# Mutating a minibinder along the helical face of a DUF2383 protein

The surface covered by the binder was a long, mostly helical face of a DUF2383 domain-containing protein from Sporosarcina. It was rich in glutamates, with patches of aliphatic and aromatic side chains between them. The starting design, a 63-residue minibinder, laid a short first helix against one end of this face and a long second helix along its length.

Target sequence: MAISRKDYLQKIIRLHERLIIASEEYEGISEEFIEKQELDIPAMKEQWLVKVEEFKQILADMNALEIPNAFQTEGKELQEAYATFVSCVEEKTEKFSVEAMENGVLDALQSKEMHAAEDMEELIESMFEK

Starting binder sequence: LERRLRSIARILENAPPGQKRRAAIIINFFYKYLLLVMRMVESFDEKFSGKDKELEEAAEEEN

Backbone model:
């Protein structure tokens, strides 16, 4: 019952697109609130946490994919990058406050999240080059 | 990217005085993340967007 290489790659691309859209929406939440001229941090955090649940579902869907033999190394590394990204986003979101954003305590989490996202792109690209 | 950053700057400039500092802190924190997200969008469109359609068409031919 092995998934084909083409089916796997198609599903990976669709999951990655979902991740990008969710990331866009996550980043855009602060802009929405600033545009309304109301910095309601609890309300922003509530909306950020909704996106965290979406990221967790994307991770679950990634982990549910069977990895074809041709991509065993890259596929496992991709699952790990997705897990790292979602874990960092969740912890960052749970720790949000204006003080935490200003004083640098969240910087390592955001950097790790960003590196994980860069790893995802490189892994997917390498699979297509095979 | 520049257009979106200019829109954000305009919004920040118009924020009430008591909110401008807090808005700037939030925007500054997300600045690198905004850059990453926009690069991801551009890279996806450039590298992978057409691949989805190509894979779909190839699967149809096999059937």
């Amino acid at each position: 019952m092995a998934i084909s290489r083409k089916d796997y790659l198609q599903k990976i691309i669709r999951l990655h697109e979902r991740l990008i859209i969710a990331s866009e929406e996550y980043e855009g939440i602060s802009e929405e609130f600033i545009e309304k001229q109301e910095l309601d941090i609890p309300a922003m955090k509530e909306q950020w946490l909704v996106k965290v649940e979406e990221f967790k579902q994307i991770l679950a869907d990634m982990n549910a994919l069977e990895i074809p033999n041709a991509f065993q190394t890259e596929g496992k590394e991709l699952q790990e990058a997705y897990a790292t990204f979602v874990s960092c986003v969740e912890e960052k979101t749970e720790k949000f406050s204006v003080e935490a954003m200003e004083n640098g305590v969240l910087d390592a989490l955001q950097s790790k999240e960003m590196h994980a996202a860069e790893d995802m792109e490189e892994l997917i690209e390498s699979m297509f080059e095979k | 990217l520049e257009r979106r950053l200019r829109s954000i700057a305009r919004i920040l400039e118009n924020a009430p005085p008591g909110q401008k500092r807090r808005a700037a802190i939030i925007i500054n924190f997300f600045y690198k993340y905004l850059l990453l997200v926009m690069r991801m969008v551009e890279s996806f469109d450039e590298k992978f967007s057409g691949k989805d359609k190509e894979l779909e068409e190839a699967a149809e031919e096999e059937n």

All structures and effects on binding described here were computed, not measured. Each step applied one or more mutations to the baseline, meaning the best design so far, and was judged against it.

## Step 1: F29Q+Y33Q

Applied to the starting binder, F29Q+Y33Q was predicted to be highly detrimental to binding and was dropped. The two aromatic residues sat a turn apart on the second helix. F29 had packed against target K92, F96, M101, L106 and Q110, while Y33 had rested on target Y26 and E27 and hydrogen-bonded to E113.

The variant could not be placed reliably on the target. Trading two rings for polar amides probably removed too much nonpolar packing, although this pair alone could not show which loss mattered more.

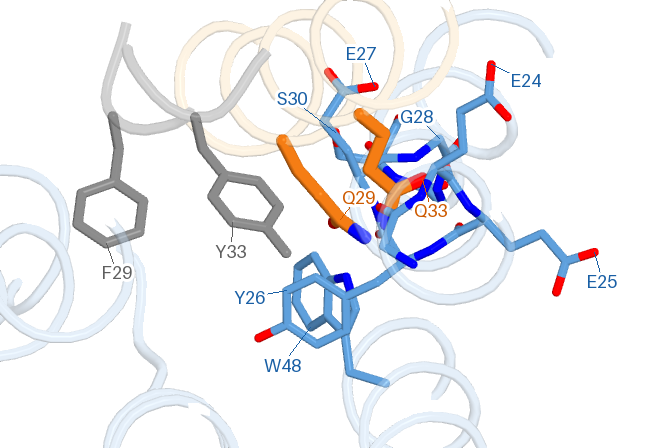
F29Q+Y33Q laid onto the earlier design's pose near target Y26, E27 and W48, with old side chains in gray, new ones in orange and target residues in blue. Each close-up shows one of several predicted models, with close polar atoms joined by dashes; the text goes by what most predictions agree on, which may be fewer bonds.

## Step 2: F29I

When F29I was modeled, the complex was about as stable as before, and the baseline stood. Isoleucine kept only target M101 and L106 among the ring's partners. Elsewhere, binder F30 gained packing and binder K32 formed a salt bridge with target D107, while contacts with target Q37 and L39 were lost. An aliphatic side chain apparently could serve at position 29, perhaps with help from its neighbors.

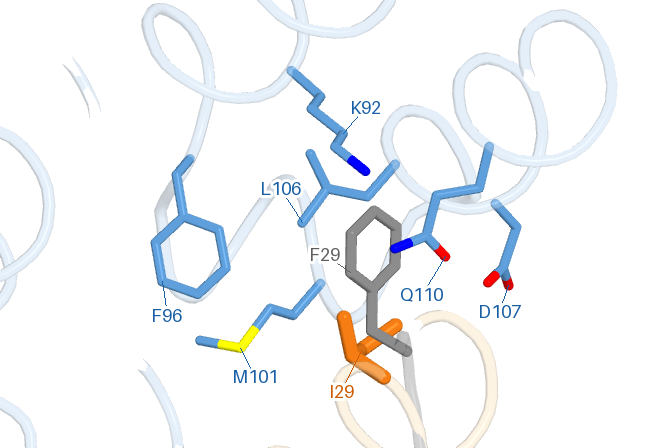
F29I beside target K92, F96, M101, L106 and Q110.

## Step 3: Y33P+L36G

The predicted interface for Y33P+L36G was worse than the baseline's, so the pair was not kept. It removed the tyrosine that had reached target Y26, E27 and E113, along with a leucine that had touched target M114. No dependable bound arrangement emerged. Proline lacks the backbone NH needed for helical hydrogen bonding, and glycine adds flexibility, so the second helix may have suffered along with the contacts.

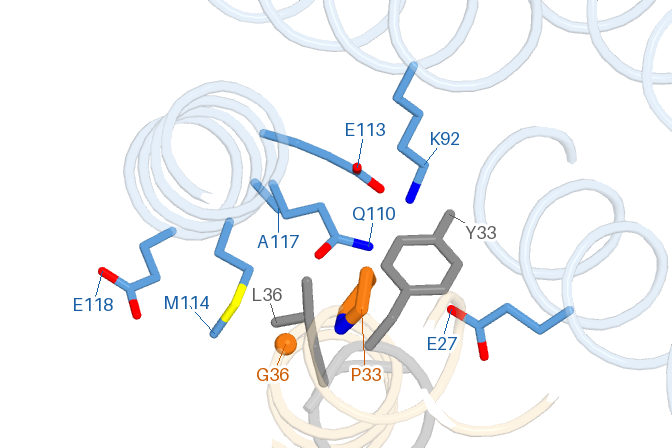
Y33P+L36G near target E27, E113 and M114.

## Step 4: A23M

A23M was predicted to be neutral for binding and was left out. The alanine, early in the second helix, had touched target I34, but the longer methionine found no lasting partner. Binder F30 picked up target I34 and M44, while binder N14, P16 and Q19 lost contacts with the target loop at Q37 and L39. These shifts may have offset one another.

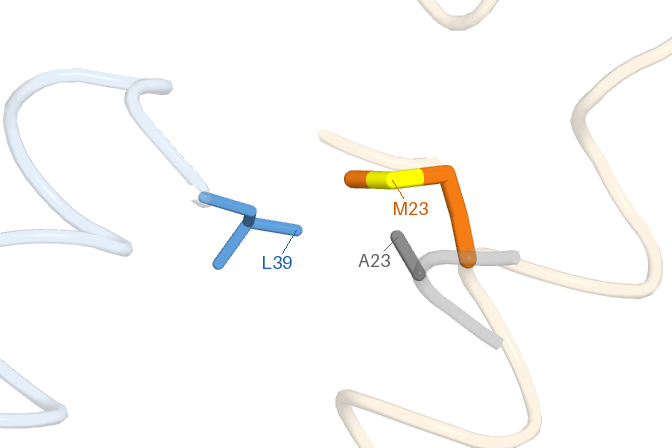
A23M near target L39, with the old binder laid onto the new pose.

## Step 5: R4P+F29V

When R4P+F29V was modeled, the complex was strongly destabilized, and the starting design remained the baseline. R4, on the first helix, had formed salt bridges with target E27 and E31, and F29 had covered the patch around target F96 and M101. The variant's placement was uncertain. Proline removed the charge and may have distorted the helix, while valine may have been too short for the patch.

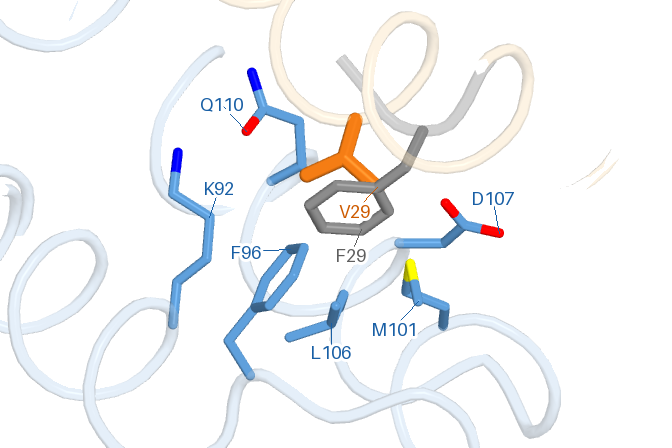
F29V near target F96, M101, L106 and Q110.

## Step 6: F29V+F44V

For F29V+F44V, the computed interface fell below the baseline's, and neither mutation was retained. F44 lay four turns beyond F29, where it had packed against target I13, E17 and I20. The new contacts could not be assigned with confidence. Valine is smaller than phenylalanine and less comfortable in a helix, so the pair plausibly weakened two separate anchoring points.

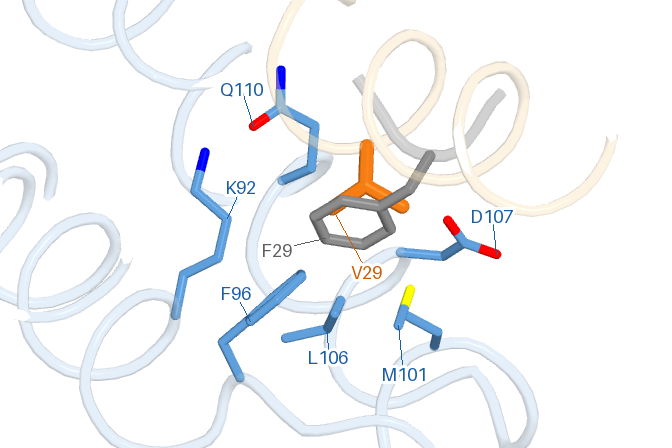
F29V shown with target K92, F96, M101 and L106.

## Step 7: S43A+F44V

In this binder, S43A+F44V was predicted to be detrimental to binding and was set aside. Alanine lacked the hydroxyl through which S43 had hydrogen-bonded to target E121, and valine lacked the ring that had covered target I13 and I20. The model gave no trustworthy position for the variant. F44V had now appeared in two unfavorable pairs, which suggested, without proving it, that position 44 needed bulk.

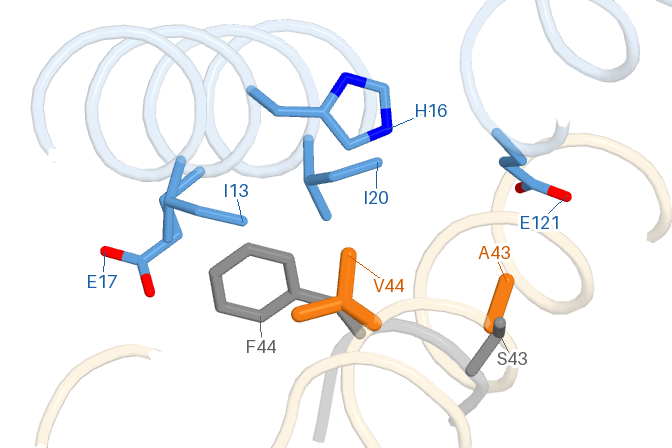
S43A+F44V near target I13, H16, E17, I20 and E121.

## Step 8: F30L

When F30L was modeled, the complex was greatly stabilized, and this variant became the baseline. On the second helix, F30 had packed against target Y26, W48 and F96. Leucine kept W48 and F96 but exchanged Y26 for target S30 and I34.

The first helix changed partners too. Binder R3 gained a salt bridge with target E35, and binder R4 and S7 settled against target I34, although some contacts disappeared, including the salt bridge from R4 to target E31. A reasonable inference is that the smaller hydrophobic side chain fitted this aromatic patch better and let both helices gather around target I34.

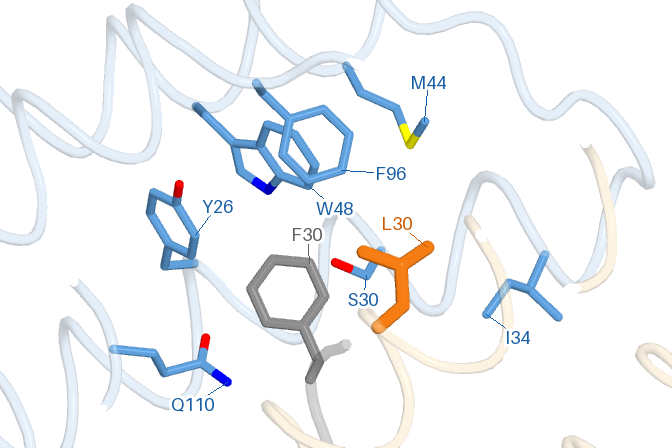
F30L among target Y26, S30, I34, W48 and F96.

## Step 9: D52K

With D52K, the predicted interface was better than that of the F30L baseline, and the mutation was carried forward. The aspartate, late in the second helix, had made a hydrogen bond to target Q10 and a salt bridge with target R14. Lysine instead paired with target E17 and packed against both I13 and E17.

This put a positive charge near target R14, normally a cost. Lysine offers a hydrocarbon stem as well as a charged tip, however, and the packing and new salt bridge together seem to have outweighed the repulsion.

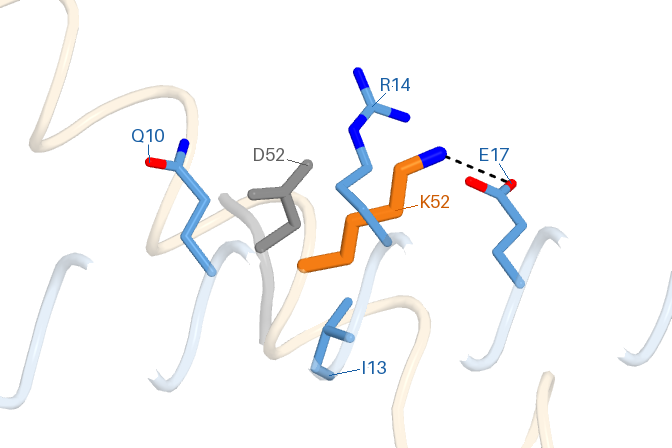
D52K beside target Q10, I13, R14 and E17.

## Step 10: A58E

Applied to the new baseline, A58E was predicted to be neutral for binding and was not adopted. Near the binder's C terminus, alanine had only grazed target K6, whereas glutamate formed a salt bridge with it. Charge pairs at the edge of an interface compete with water, which may explain why this one brought no clear gain.

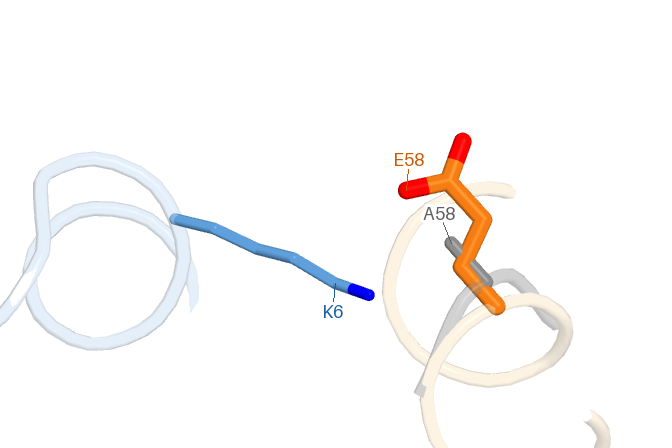
A58E next to target K6.

## Step 11: R4F+E56D

When R4F+E56D was modeled, the complex was stabilized, and both mutations joined the baseline. On the first helix, R4 had paired with target E27 and leaned on I34. Phenylalanine gave up the salt bridge and packed against target E31 and I34. At the opposite end of the interface, E56 had made only glancing contact with target Q10 and R14, while the shorter aspartate hydrogen-bonded to Q10 and formed a salt bridge with R14.

Better nonpolar coverage, better polar geometry or both could account for the gain, since neither mutation was tested alone.

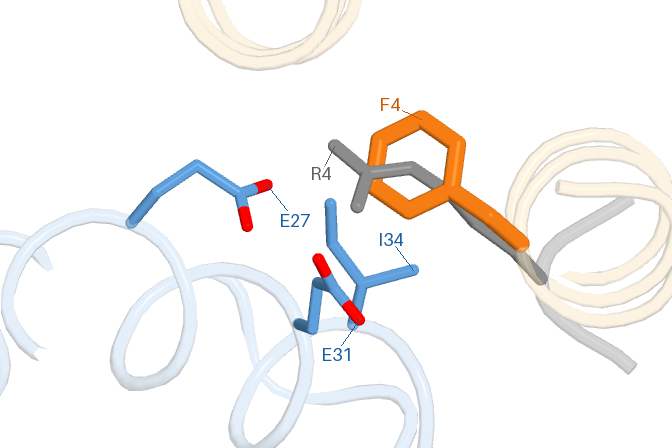
R4F near target E27, E31 and I34.

## Step 12: K47R

The computed interface for K47R was about equal to the baseline's, so lysine stayed. Both side chains reached from the second helix to form salt bridges with target E121 and E125, and the packing merely moved from E125 to E121. This acidic pair appeared to accept either positive group.

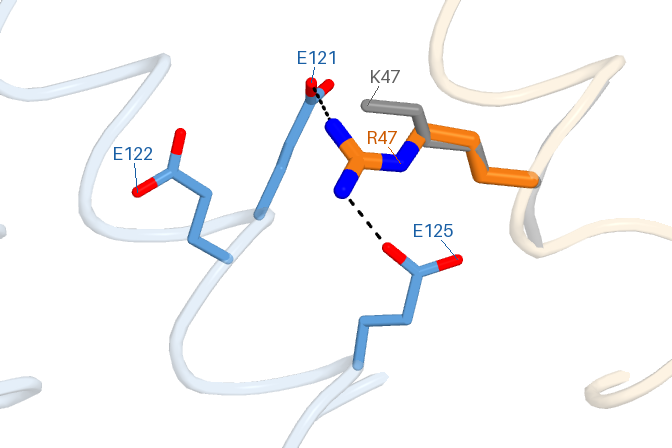
K47R beside target E121, E122 and E125.

## Step 13: R21A+F29K

R21A+F29K was predicted to be detrimental to binding and was discarded. Early in the second helix, R21 had formed a salt bridge with target E102, and alanine made no stable contact in its place. K29 still lay against target F96, M101 and L106, and added a salt bridge with D107 and a hydrogen bond to Q110. Binder K32, however, lost its own bridge to target D107.

One lysine had thus taken over another's partner. The cost may have come from putting charge in a largely nonpolar patch, from losing the link to target E102, or from both.

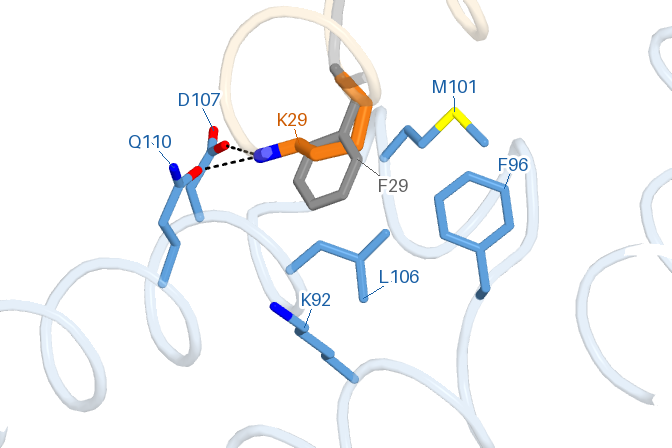
F29K among target F96, M101, L106, D107 and Q110.

## Step 14: Y33Q

When Y33Q was modeled alone, the stability of the complex was essentially unaffected, and the baseline held. Tyrosine had packed against target Y26, E27 and Q110 and hydrogen-bonded to E113. Glutamine stayed against target Y26 and found hydrogen bonds to target E27 and K92, which apparently compensated for the ring. This pointed toward F29Q as the greater liability in step 1, though the baseline had changed since then.

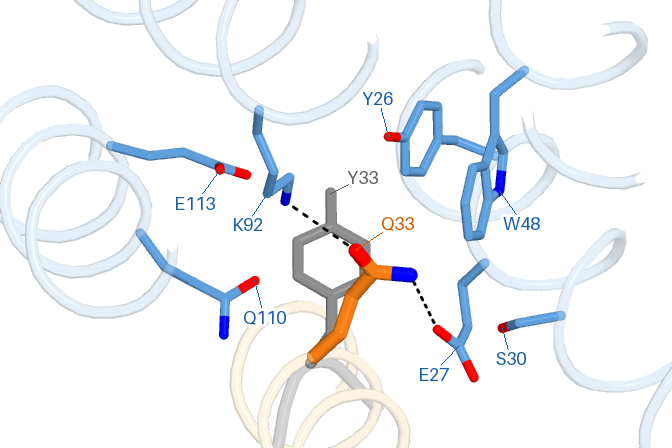
Y33Q near target Y26, E27, K92, Q110 and E113.

## Step 15: L36I

For L36I, the predicted interface roughly matched the baseline's, and leucine was retained. Both isomers packed against target Q110 and M114 from the middle of the second helix, so this contact seemed insensitive to where the side chain branched.

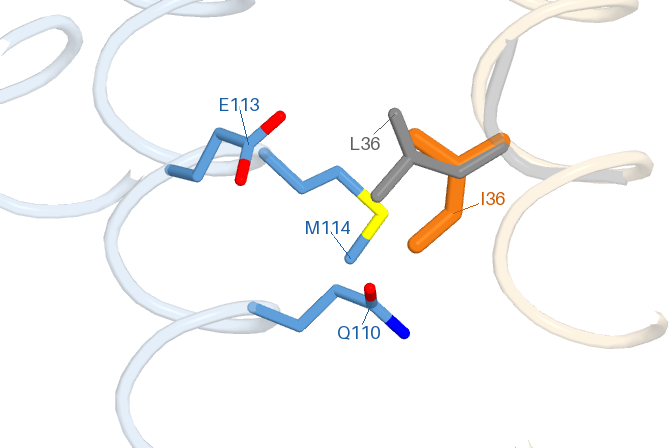
L36I beside target Q110, E113 and M114.

## Step 16: I11T+F48Y

Applied to the baseline, I11T+F48Y was predicted to be severely detrimental to binding and was rejected. I11, on the first helix, had packed against target I34, Q37 and L39. Threonine kept the latter two and hydrogen-bonded to the backbone of I34. F48, on the second helix, had packed against target I13, E121, I124 and E125. Tyrosine lost E125 and hydrogen-bonded to the backbone of E121. Among other shifts, binder R3 lost its salt bridge with target E35.

Each mutation brought a hydroxyl into a site that had held a nonpolar side chain. The new hydrogen bonds may not have repaid the cost of stripping water from those groups, but each mutation's share remained unknown.

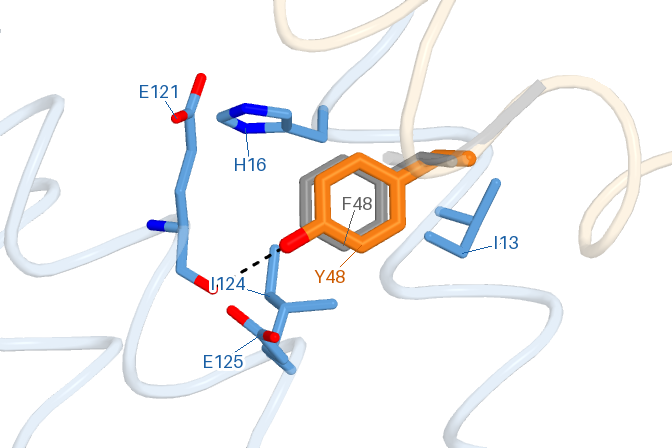
F48Y near target I13, H16, E121, I124 and E125.

## Step 17: S7A

When S7A was modeled, the complex was about equally stable, and the baseline was unchanged. Alanine preserved this first-helix position's packing against target I34 but lost a backbone hydrogen bond with target Q37, which apparently had contributed little.

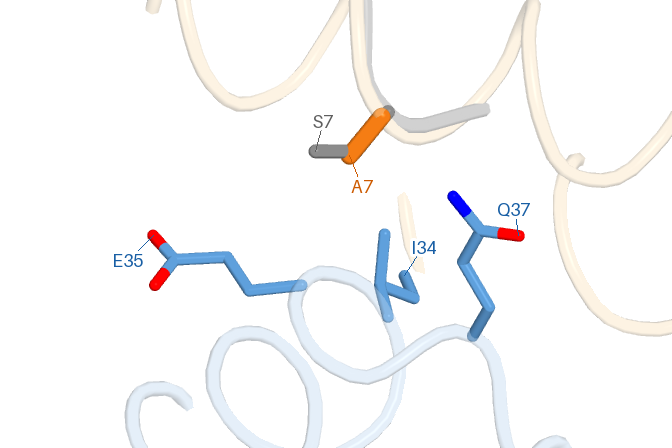
S7A beside target I34, E35 and Q37.

## The best design: R4F+F30L+D52K+E56D

The best design combined the mutations from steps 8, 9 and 11. It was predicted to bind far better than the starting design, and its interface was modeled with confidence.

Final binder sequence: LERFLRSIARILENAPPGQKRRAAIIINFLYKYLLLVMRMVESFDEKFSGKKKELDEAAEEEN

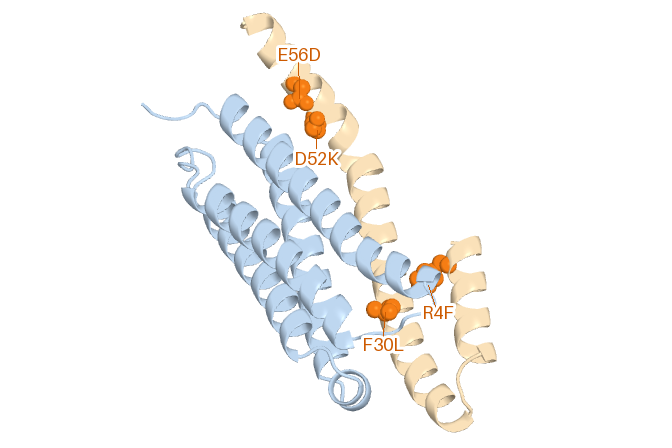
The whole final complex, with the target in pale blue, the binder in pale orange and the side chains of R4F+F30L+D52K+E56D as orange spheres.

## What this target wants from a binder

The predictions favored well-fitted hydrophobic side chains over the target's nonpolar patches. The clearest preference was for leucine over phenylalanine at binder position 30, against target I34, W48 and F96. Next to it, position 29 accepted phenylalanine or isoleucine over target M101 and L106. The best design also placed F4 and I11 around target I34, and F44 and F48 around target I13, though the evidence for those positions came from paired mutations.

Around these patches, the favored arrangement had lysine at binder position 52 facing target E17, and lysine or arginine at 47 facing target E121 and E125. Less certainly, it included aspartate at 56 for target R14 and arginine at 21 for target E102. Binder positions 7, 23, 33, 36 and 58 each tolerated a replacement without a predicted gain.

The disfavored variants, all double mutants, put proline or glycine in a helix, shrank F29 or F44 to valine, or brought polar groups to positions 11, 29 and 48. An extra salt bridge or hydrogen bond did not by itself ensure better predicted binding, and the models favored such contacts where the hydrophobic packing stayed intact.